# Side-chain substitutions in a minibinder against a putative quinol monooxygenase

The target is a putative quinol monooxygenase from Aliamphritea, possibly a single domain of it.

Target sequence: MAITRINQFQASSGNEENMQLFLLSLVPYISGSPGCISCEVLRNDDNPSQCIVLERWESKDAHRASVANFPQKDMHAAMVLFTTSPQGWYYSPVAEQAAI

Starting binder sequence: MAKILFKKAIKKIVKLLKKMKPSGTDNRLLLAIAILLEIKKYVREVKANGEPVDPEDIEEIRKVIMKYAPPESKDFIKRRILPVMERIAKEAKQ

Predicted complex (target, then binder):
Amino acid sequence: MAITRINQFQASSGNEENMQLFLLSLVPYISGSPGCISCEVLRNDDNPSQCIVLERWESKDAHRASVANFPQKDMHAAMVLFTTSPQGWYYSPVAEQAAI
Amino acid sequence: MAKILFKKAIKKIVKLLKKMKPSGTDNRLLLAIAILLEIKKYVREVKANGEPVDPEDIEEIRKVIMKYAPPESKDFIKRRILPVMERIAKEAKQ
Repeated sequence: MAITRINQFQASSGNEENMQLFLLSLVPYISGSPGCISCEVLRNDDNPSQCIVLERWESKDAHRASVANFPQKDMHAAMVLFTTSPQGWYYSPVAEQAAI
Repeated sequence: MAKILFKKAIKKIVKLLKKMKPSGTDNRLLLAIAILLEIKKYVREVKANGEPVDPEDIEEIRKVIMKYAPPESKDFIKRRILPVMERIAKEAKQ
């Protein structure tokens, strides 16, 4: 069953556009990773310094493999763009839902 | 006016690329993001002057990036940075 991953990011002051550009630069990598179904960067319209990356994966293991293969030095370098360490969680549907 | 903005952007982008060390990971990513921001600013400024962004100037920016990128960073730039530049360029169309 497909799994949803939501990663949350909060830009440090003055880095809003830089963070958005960084997150967009992740999309080719994430989307090209084995088992990635989709990847989208979303901005919170009520708090534009906040973004999420909304991902769908074939499995949790596929997402974990993508994370493990990502160059940690690039992620470390990006930490100056955020106020706190980014956080993420897995989500499953609460119930079966009809597609309309 | 677009030509003046183009030359200004090229100078800034070349300067950022020259700072990019072949193995400097902290340096490489943030410099690449700064380059993307300069491209986005250039597009914004040209459109603010009421001018269309010339596709040939976008292609020249790509050529400059690949010319000055350190050899060890070219694959990184092709896979993760140039696609974002393409999105910025696509949004620039009127």

All structures and binding effects described here are computed, and none has been measured.

## The binder's second and fourth helices

The first design introduces I33D, R80K and I81D into the starting binder, which serves as the template. Ile33, in helix 2, packs against target Asn18, Leu21 and Phe22. In helix 4, Arg80 rests on target Phe70 and forms a salt bridge with target Asp74, while Ile81 makes no lasting contact. The combination is predicted to destabilize the complex greatly, and no reliable pose emerges. Burying a carboxylate against hydrophobic residues is a plausible cost, although the other substitutions may contribute.

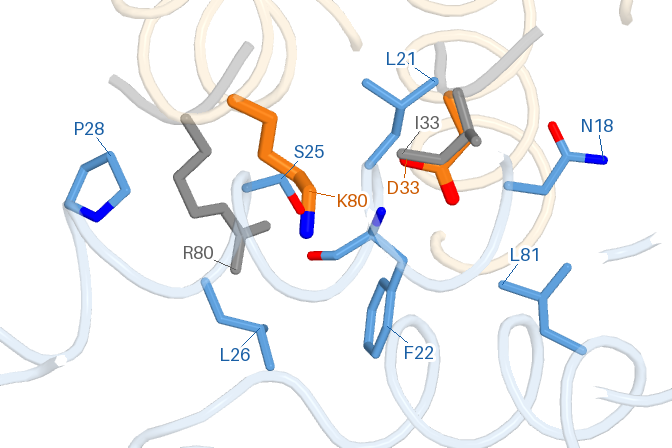
I33D and R80K overlaid on the template's pose near target Asn18, Leu21, Phe22 and Ser25, with old side chains gray, new ones orange and target residues blue. The close-ups each come from a single predicted structure, whose polar contacts are dashed; the description keeps to bonds found in a majority of the models.

E56G and R79N alter more peripheral positions: Glu56, in helix 3, has no steady partner, and Arg79, in helix 4, only grazes target Pro28. Predicted affinity increases, and this design becomes the template. Gly56 stays clear of the target and Asn79 brushes the same proline, so the contacts do not explain the gain.

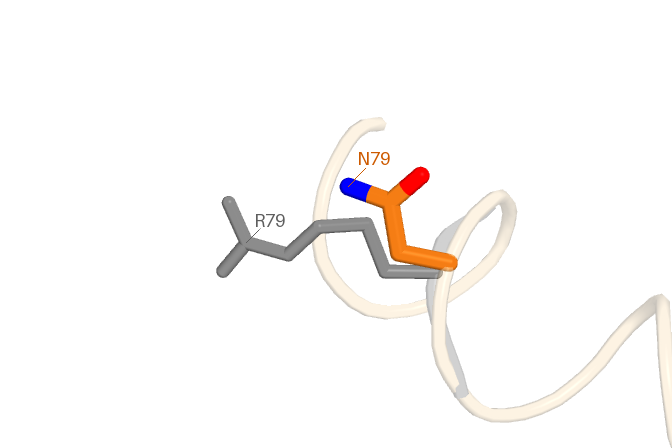
R79N, with no target residue near enough to be drawn.

The next design combines I33V, at the position facing target Asn18, Leu21 and Phe22, with E38A and A69M, where neither original residue engages the target. It ranks far worse. Val33 keeps the isoleucine's partners and the other new residues gain none, but binder Leu29 loses target Ala78, binder Leu30 loses target Val80, and the bridge from binder Arg80 to target Asp74 breaks. The interface appears to loosen at a distance, with no single substitution identifiable as the cause.

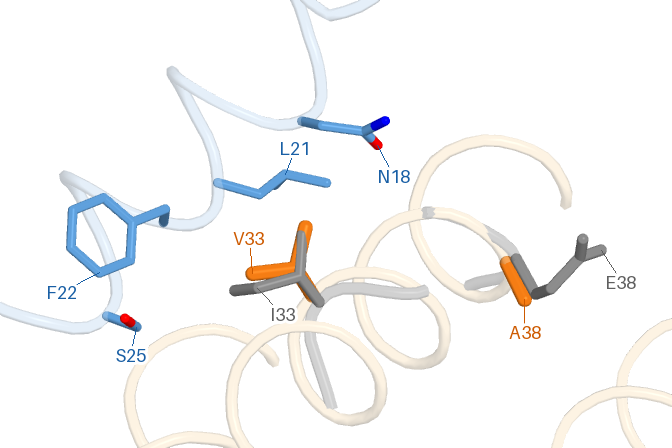
I33V and E38A, with target Asn18, Leu21, Phe22 and Ser25.

In the design carrying D26S, L30F and I33E, loop residue Asp26 gives up its glancing contact with target Lys73 and Ala77. Leu30 lies against target Val80 in the template, and Ile33 beside target Leu21 and Phe22. Computed binding goes down steeply, and the binder cannot be placed with confidence. An acid at position 33 is again suspect, and the phenylalanine may also crowd its site.

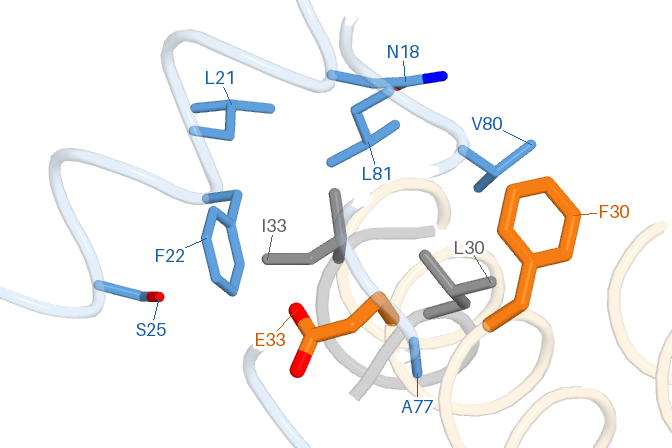
L30F and I33E, with target Leu21, Phe22, Val80 and Leu81.

## Contacts with target Asp74, Leu21 and Pro28

R28K and R80S replace the binder arginines that pair with target Asp74. In this template, Arg80 also packs on target Phe70 and hydrogen-bonds to the backbone of target Ser25. The pair is computed to be highly unfavorable, leaving no dependable pose. Serine has neither arginine's reach nor its charge, and lysine keeps the charge without the broad hydrogen-bonding guanidinium group, so the hold on the aspartate probably weakens from both sides.

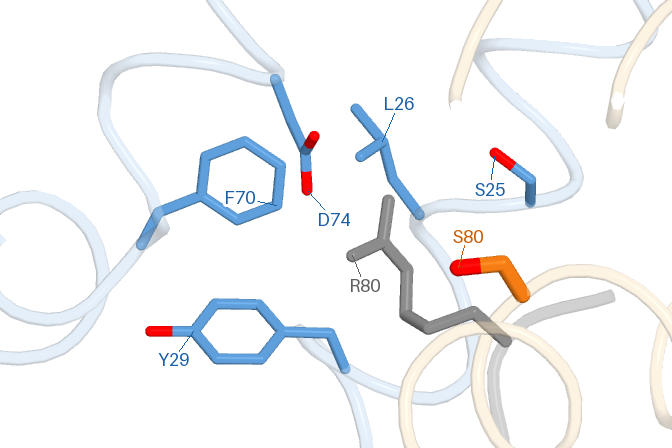
R80S, with target Ser25, Phe70 and Asp74.

L29I, L36F and L37M keep helix 2 hydrophobic while changing its contours. Leu29 touches target Phe22, Asp74 and Ala78, Leu36 touches target Leu21, and Leu37 spans target Glu17 and Leu21. Predicted affinity decreases. Ile29 no longer reaches the alanine, whereas Phe36 and Met37 retain their partners and binder Lys40 gains packing against target Glu17 and Leu21. With the contacts so nearly preserved, a subtler mismatch of shape may be responsible.

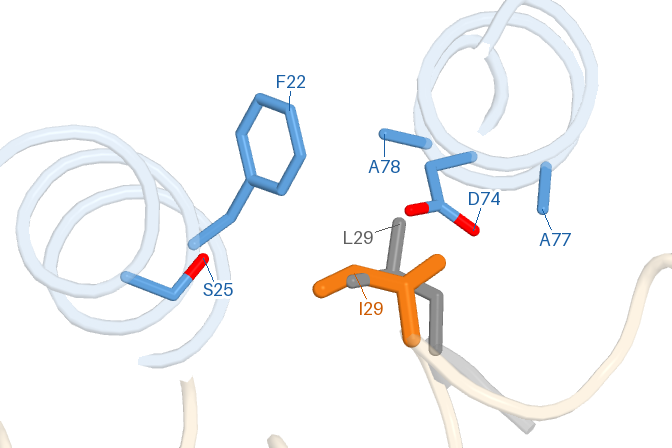
L29I, with target Phe22, Asp74 and Ala78.

Another design pairs D26N, at the loop aspartate that skims target Lys73 and Ala77, with P83G, at the helix 4 proline that lies against target Pro28. It is predicted to destabilize the complex substantially. Neither new residue holds a contact, and binder Arg80 loses its hydrogen bond to target Ser25. Glycine removes a packing surface and frees the backbone, which could unsettle the nearby arginine, though the loop substitution may share the blame.

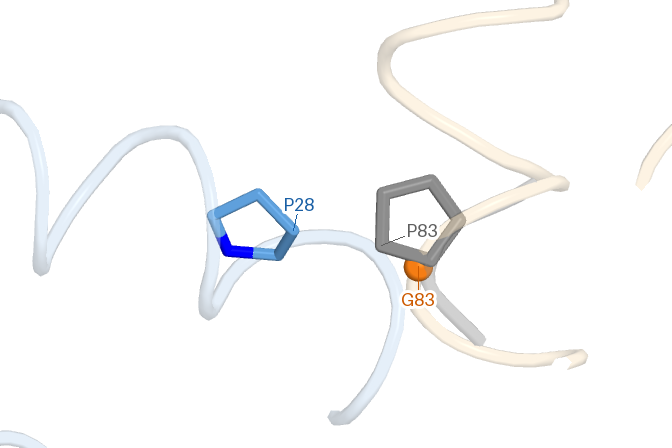
P83G, with target Pro28.

## Around target Glu17 and Asp74

I33V returns together with K40I, so that the isoleucine facing target Asn18, Leu21 and Phe22 and the lysine bridging to target Glu17 are both replaced. This design ranks much worse than the template. The binder adopts a different pose, with Val33 against target Tyr29 and Phe70 and Ile40 against target Leu21. Exchanging a charge for a hydrophobic surface while trimming the central contact may make the original alignment less distinctive.

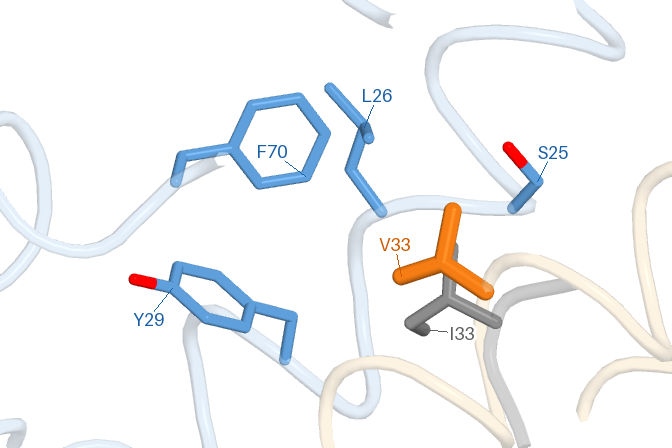
I33V, with the template overlaid on the new pose, near target Ser25, Leu26, Tyr29 and Phe70.

K40M, F76W and R80N involve both helices. Lys40 pairs with target Glu17, Phe76 lightly touches target Asp74, and Arg80 engages target Ser25, Phe70 and Asp74. Computed binding goes down sharply, and the pose becomes uncertain. Methionine and asparagine cannot form salt bridges, so the design likely loses electrostatic support at both ends of the site. The tryptophan's effect cannot be separated out.

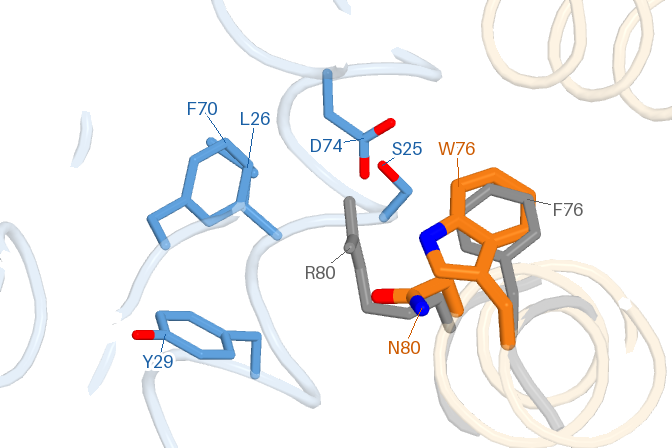
R80N and F76W overlaid on the template's pose, with target Ser25, Phe70 and Asp74.

Within helix 2, R28Q, L29S and L37W replace a salt-bridge partner of target Asp74, the leucine on target Phe22, Asp74 and Ala78, and the leucine on target Glu17 and Leu21. The result is computed to be strongly unfavorable, with no trustworthy arrangement of the chains. Losing a charge and its neighboring hydrophobic contact could account for this, as could the bulk of tryptophan.

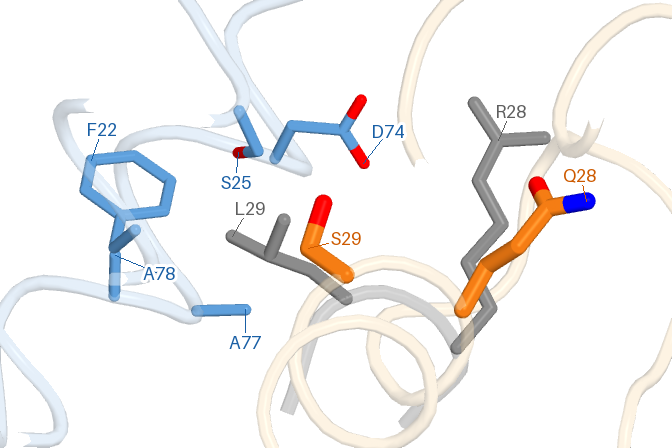
L29S and R28Q, with target Phe22, Asp74 and Ala78.

L36R, L37I and I88L all concern target Leu21, which binder Leu36 and Leu37 pack against and binder Ile88 only just reaches. Leu37 also meets target Glu17. Predicted affinity decreases markedly, and no well-defined complex is obtained. Arginine beside a hydrophobic residue is the most drastic change, although a β-branched isoleucine could also disturb the helix's fit.

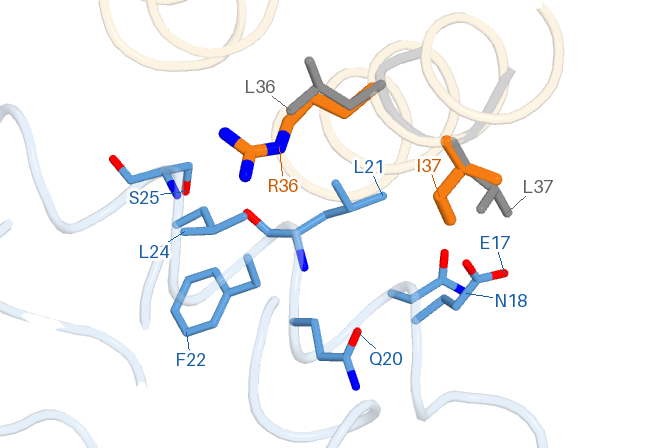
L37I and L36R overlaid on the template's pose, with target Glu17, Leu21 and Leu24.

K40H and R44Q exchange the binder residues that form salt bridges with target Glu17. The design ranks far worse and yields no convincing pose. Glutamine is neutral and histidine largely so near neutral pH, which suggests that the glutamate needs some positive charge opposite it.

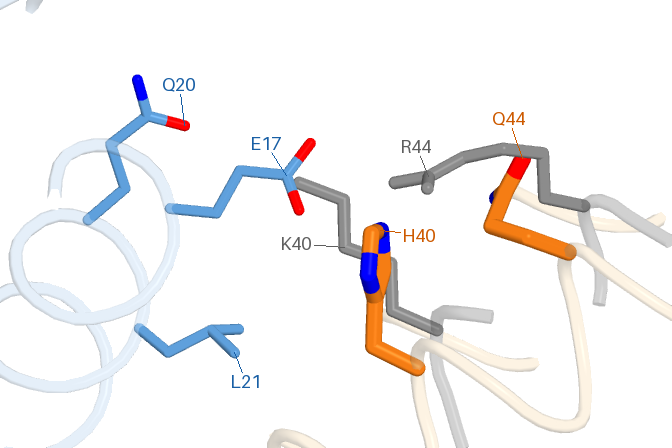
K40H and R44Q, with target Glu17, Gln20 and Leu21.

## Helix 2 and its neighbors

T25P, L29V and L37K change a loop threonine that grazes target Lys73, the leucine on target Phe22, Asp74 and Ala78, and the leucine on target Glu17 and Leu21. Together they are predicted to stabilize the complex, and all pass into the template. Pro25 makes no steady contact, and Val29 keeps the phenylalanine and aspartate but not the alanine. Lys37 preserves the leucine's packing and adds a hydrogen bond to target Asn18. Its aliphatic stem and charged tip plausibly suit this partly polar edge, and proline may stiffen the loop, but neither effect is isolated. Since Ile29 also lost the alanine, that loss alone is unlikely to explain the earlier decline.

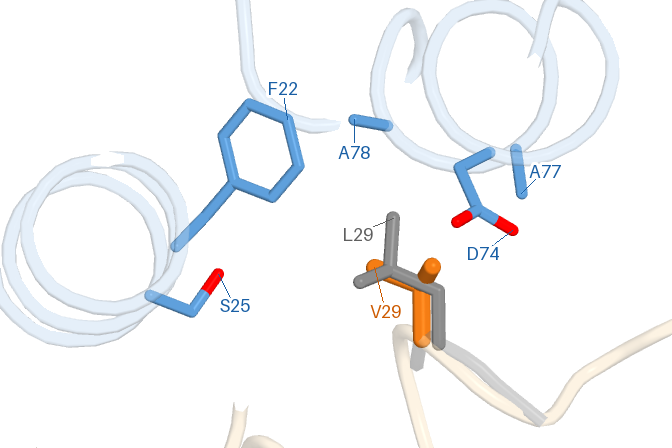
L29V, with target Phe22, Asp74 and Ala78.

The following design carries V29R, I33E and L36Q. In the template, Val29 contacts target Phe22 and Asp74, Ile33 contacts target Asn18, Leu21 and Phe22, and Leu36 contacts target Leu21. Computed binding goes down by a wide margin, with no credible pose. The hydrophobic stripe of helix 2 has become polar, and burying it probably costs too much in lost hydration.

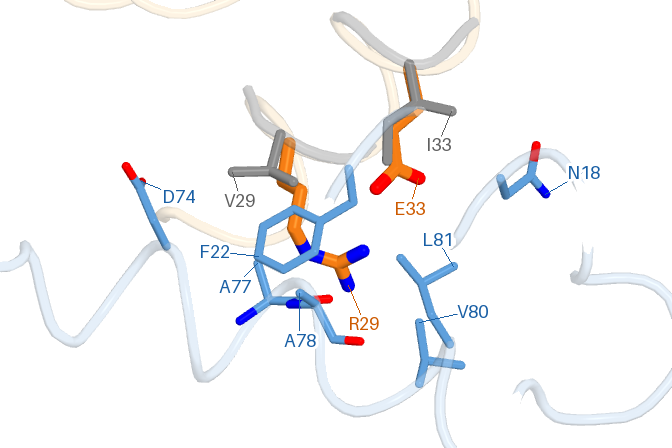
I33E and V29R overlaid on the template's pose, with target Asn18, Phe22 and Asp74.

I33V appears again, now with K41D and M85V. Ile33 sits against target Asn18, Leu21 and Phe22, while Lys41 and Met85 have no steady target partners. The design ranks better and becomes the template. Val33 keeps the asparagine and phenylalanine, Val85 stays out of contact, and binder Leu30 gains packing on target Leu81. However, Asp41 brings a like charge near target Glu17, binder Lys40 loses its bridge to that residue, and binder Lys37 loses its hydrogen bond. These mixed changes do not readily explain the gain. Because valine also occurs in poorly ranked designs, its effect may depend on the surrounding sequence.

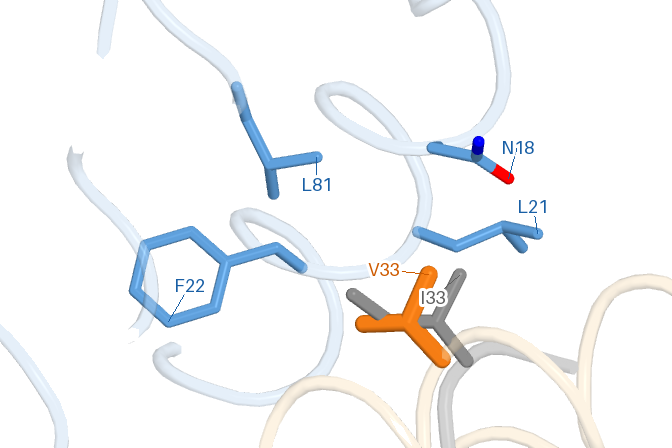
I33V, with target Asn18, Leu21, Phe22 and Leu81.

R28K and V29S act on adjacent residues: Arg28 bridges to target Asp74, and Val29 packs on that aspartate and target Phe22. The pair is computed to be very unfavorable. The bridge gives way to a hydrogen bond involving the backbone. Ser29 still touches the phenylalanine and hydrogen-bonds to the aspartate, while binder Arg80 loses target Phe70. The new polar contacts apparently cannot compensate for the lost ion pair and hydrophobic packing.

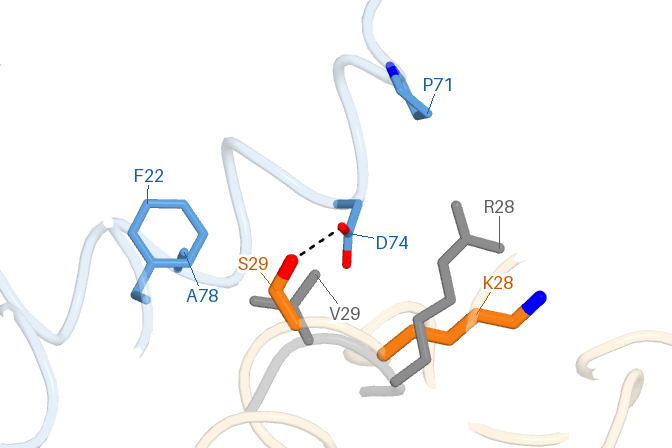
V29S and R28K, with target Phe22, Pro71, Asp74 and Ala78.

D26I, L30Y and R80V replace the aspartate near target Lys73 and Ala77, the leucine on target Val80 and Leu81, and the arginine that engages target Ser25, Phe70 and Asp74. Predicted affinity decreases greatly, and the binder's position is unresolved. Valine cannot supply the arginine's polar interactions, and tyrosine, like phenylalanine before it, may be too large at position 30.

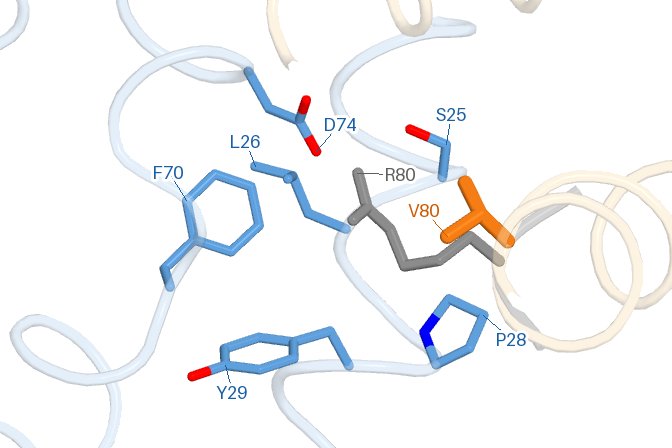
R80V overlaid on the template's pose, with target Ser25, Phe70 and Asp74.

## What the target asks of a binder

The best design carries T25P, L29V, I33V, L37K, K41D, E56G, R79N and M85V. It ranks far better than the starting binder, and its interface is predicted with confidence.

Final binder sequence: MAKILFKKAIKKIVKLLKKMKPSGPDNRVLLAVAILKEIKDYVREVKANGEPVDPGDIEEIRKVIMKYAPPESKDFIKNRILPVVERIAKEAKQ

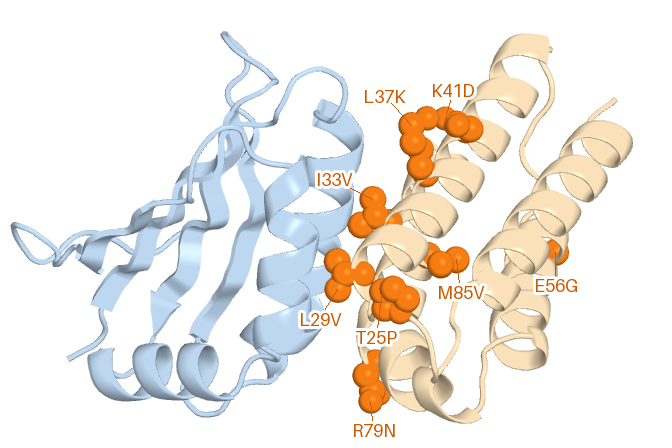
The final complex, with the target pale blue, the binder pale orange and the side chains that differ from the start as orange spheres.

The predictions favor a modestly sized aliphatic stripe on helix 2: Val29 and Val33 against target Phe22, Leu30 against target Val80 and Leu81, and Leu36 against target Leu21. On helix 4, Pro83 covers target Pro28, while Val84 and Arg87 pack against target Leu24.

Positive charges flank this core. Binder Arg28 and Arg80 pair with target Asp74, and Arg80 also engages target Phe70 and the Ser25 backbone. At the other end, binder Arg44 bridges to target Glu17, Lys40 packs on target Leu21, and lysine is accommodated at position 37.

The predictions disfavor designs that replace arginine 28 or 80, neutralize positions 40 and 44 together, or put an acid at 33, a polar residue at 29 or 36, an aromatic ring at 30 or glycine at 83. Since every design combines substitutions, each preference for an individual position remains an inference.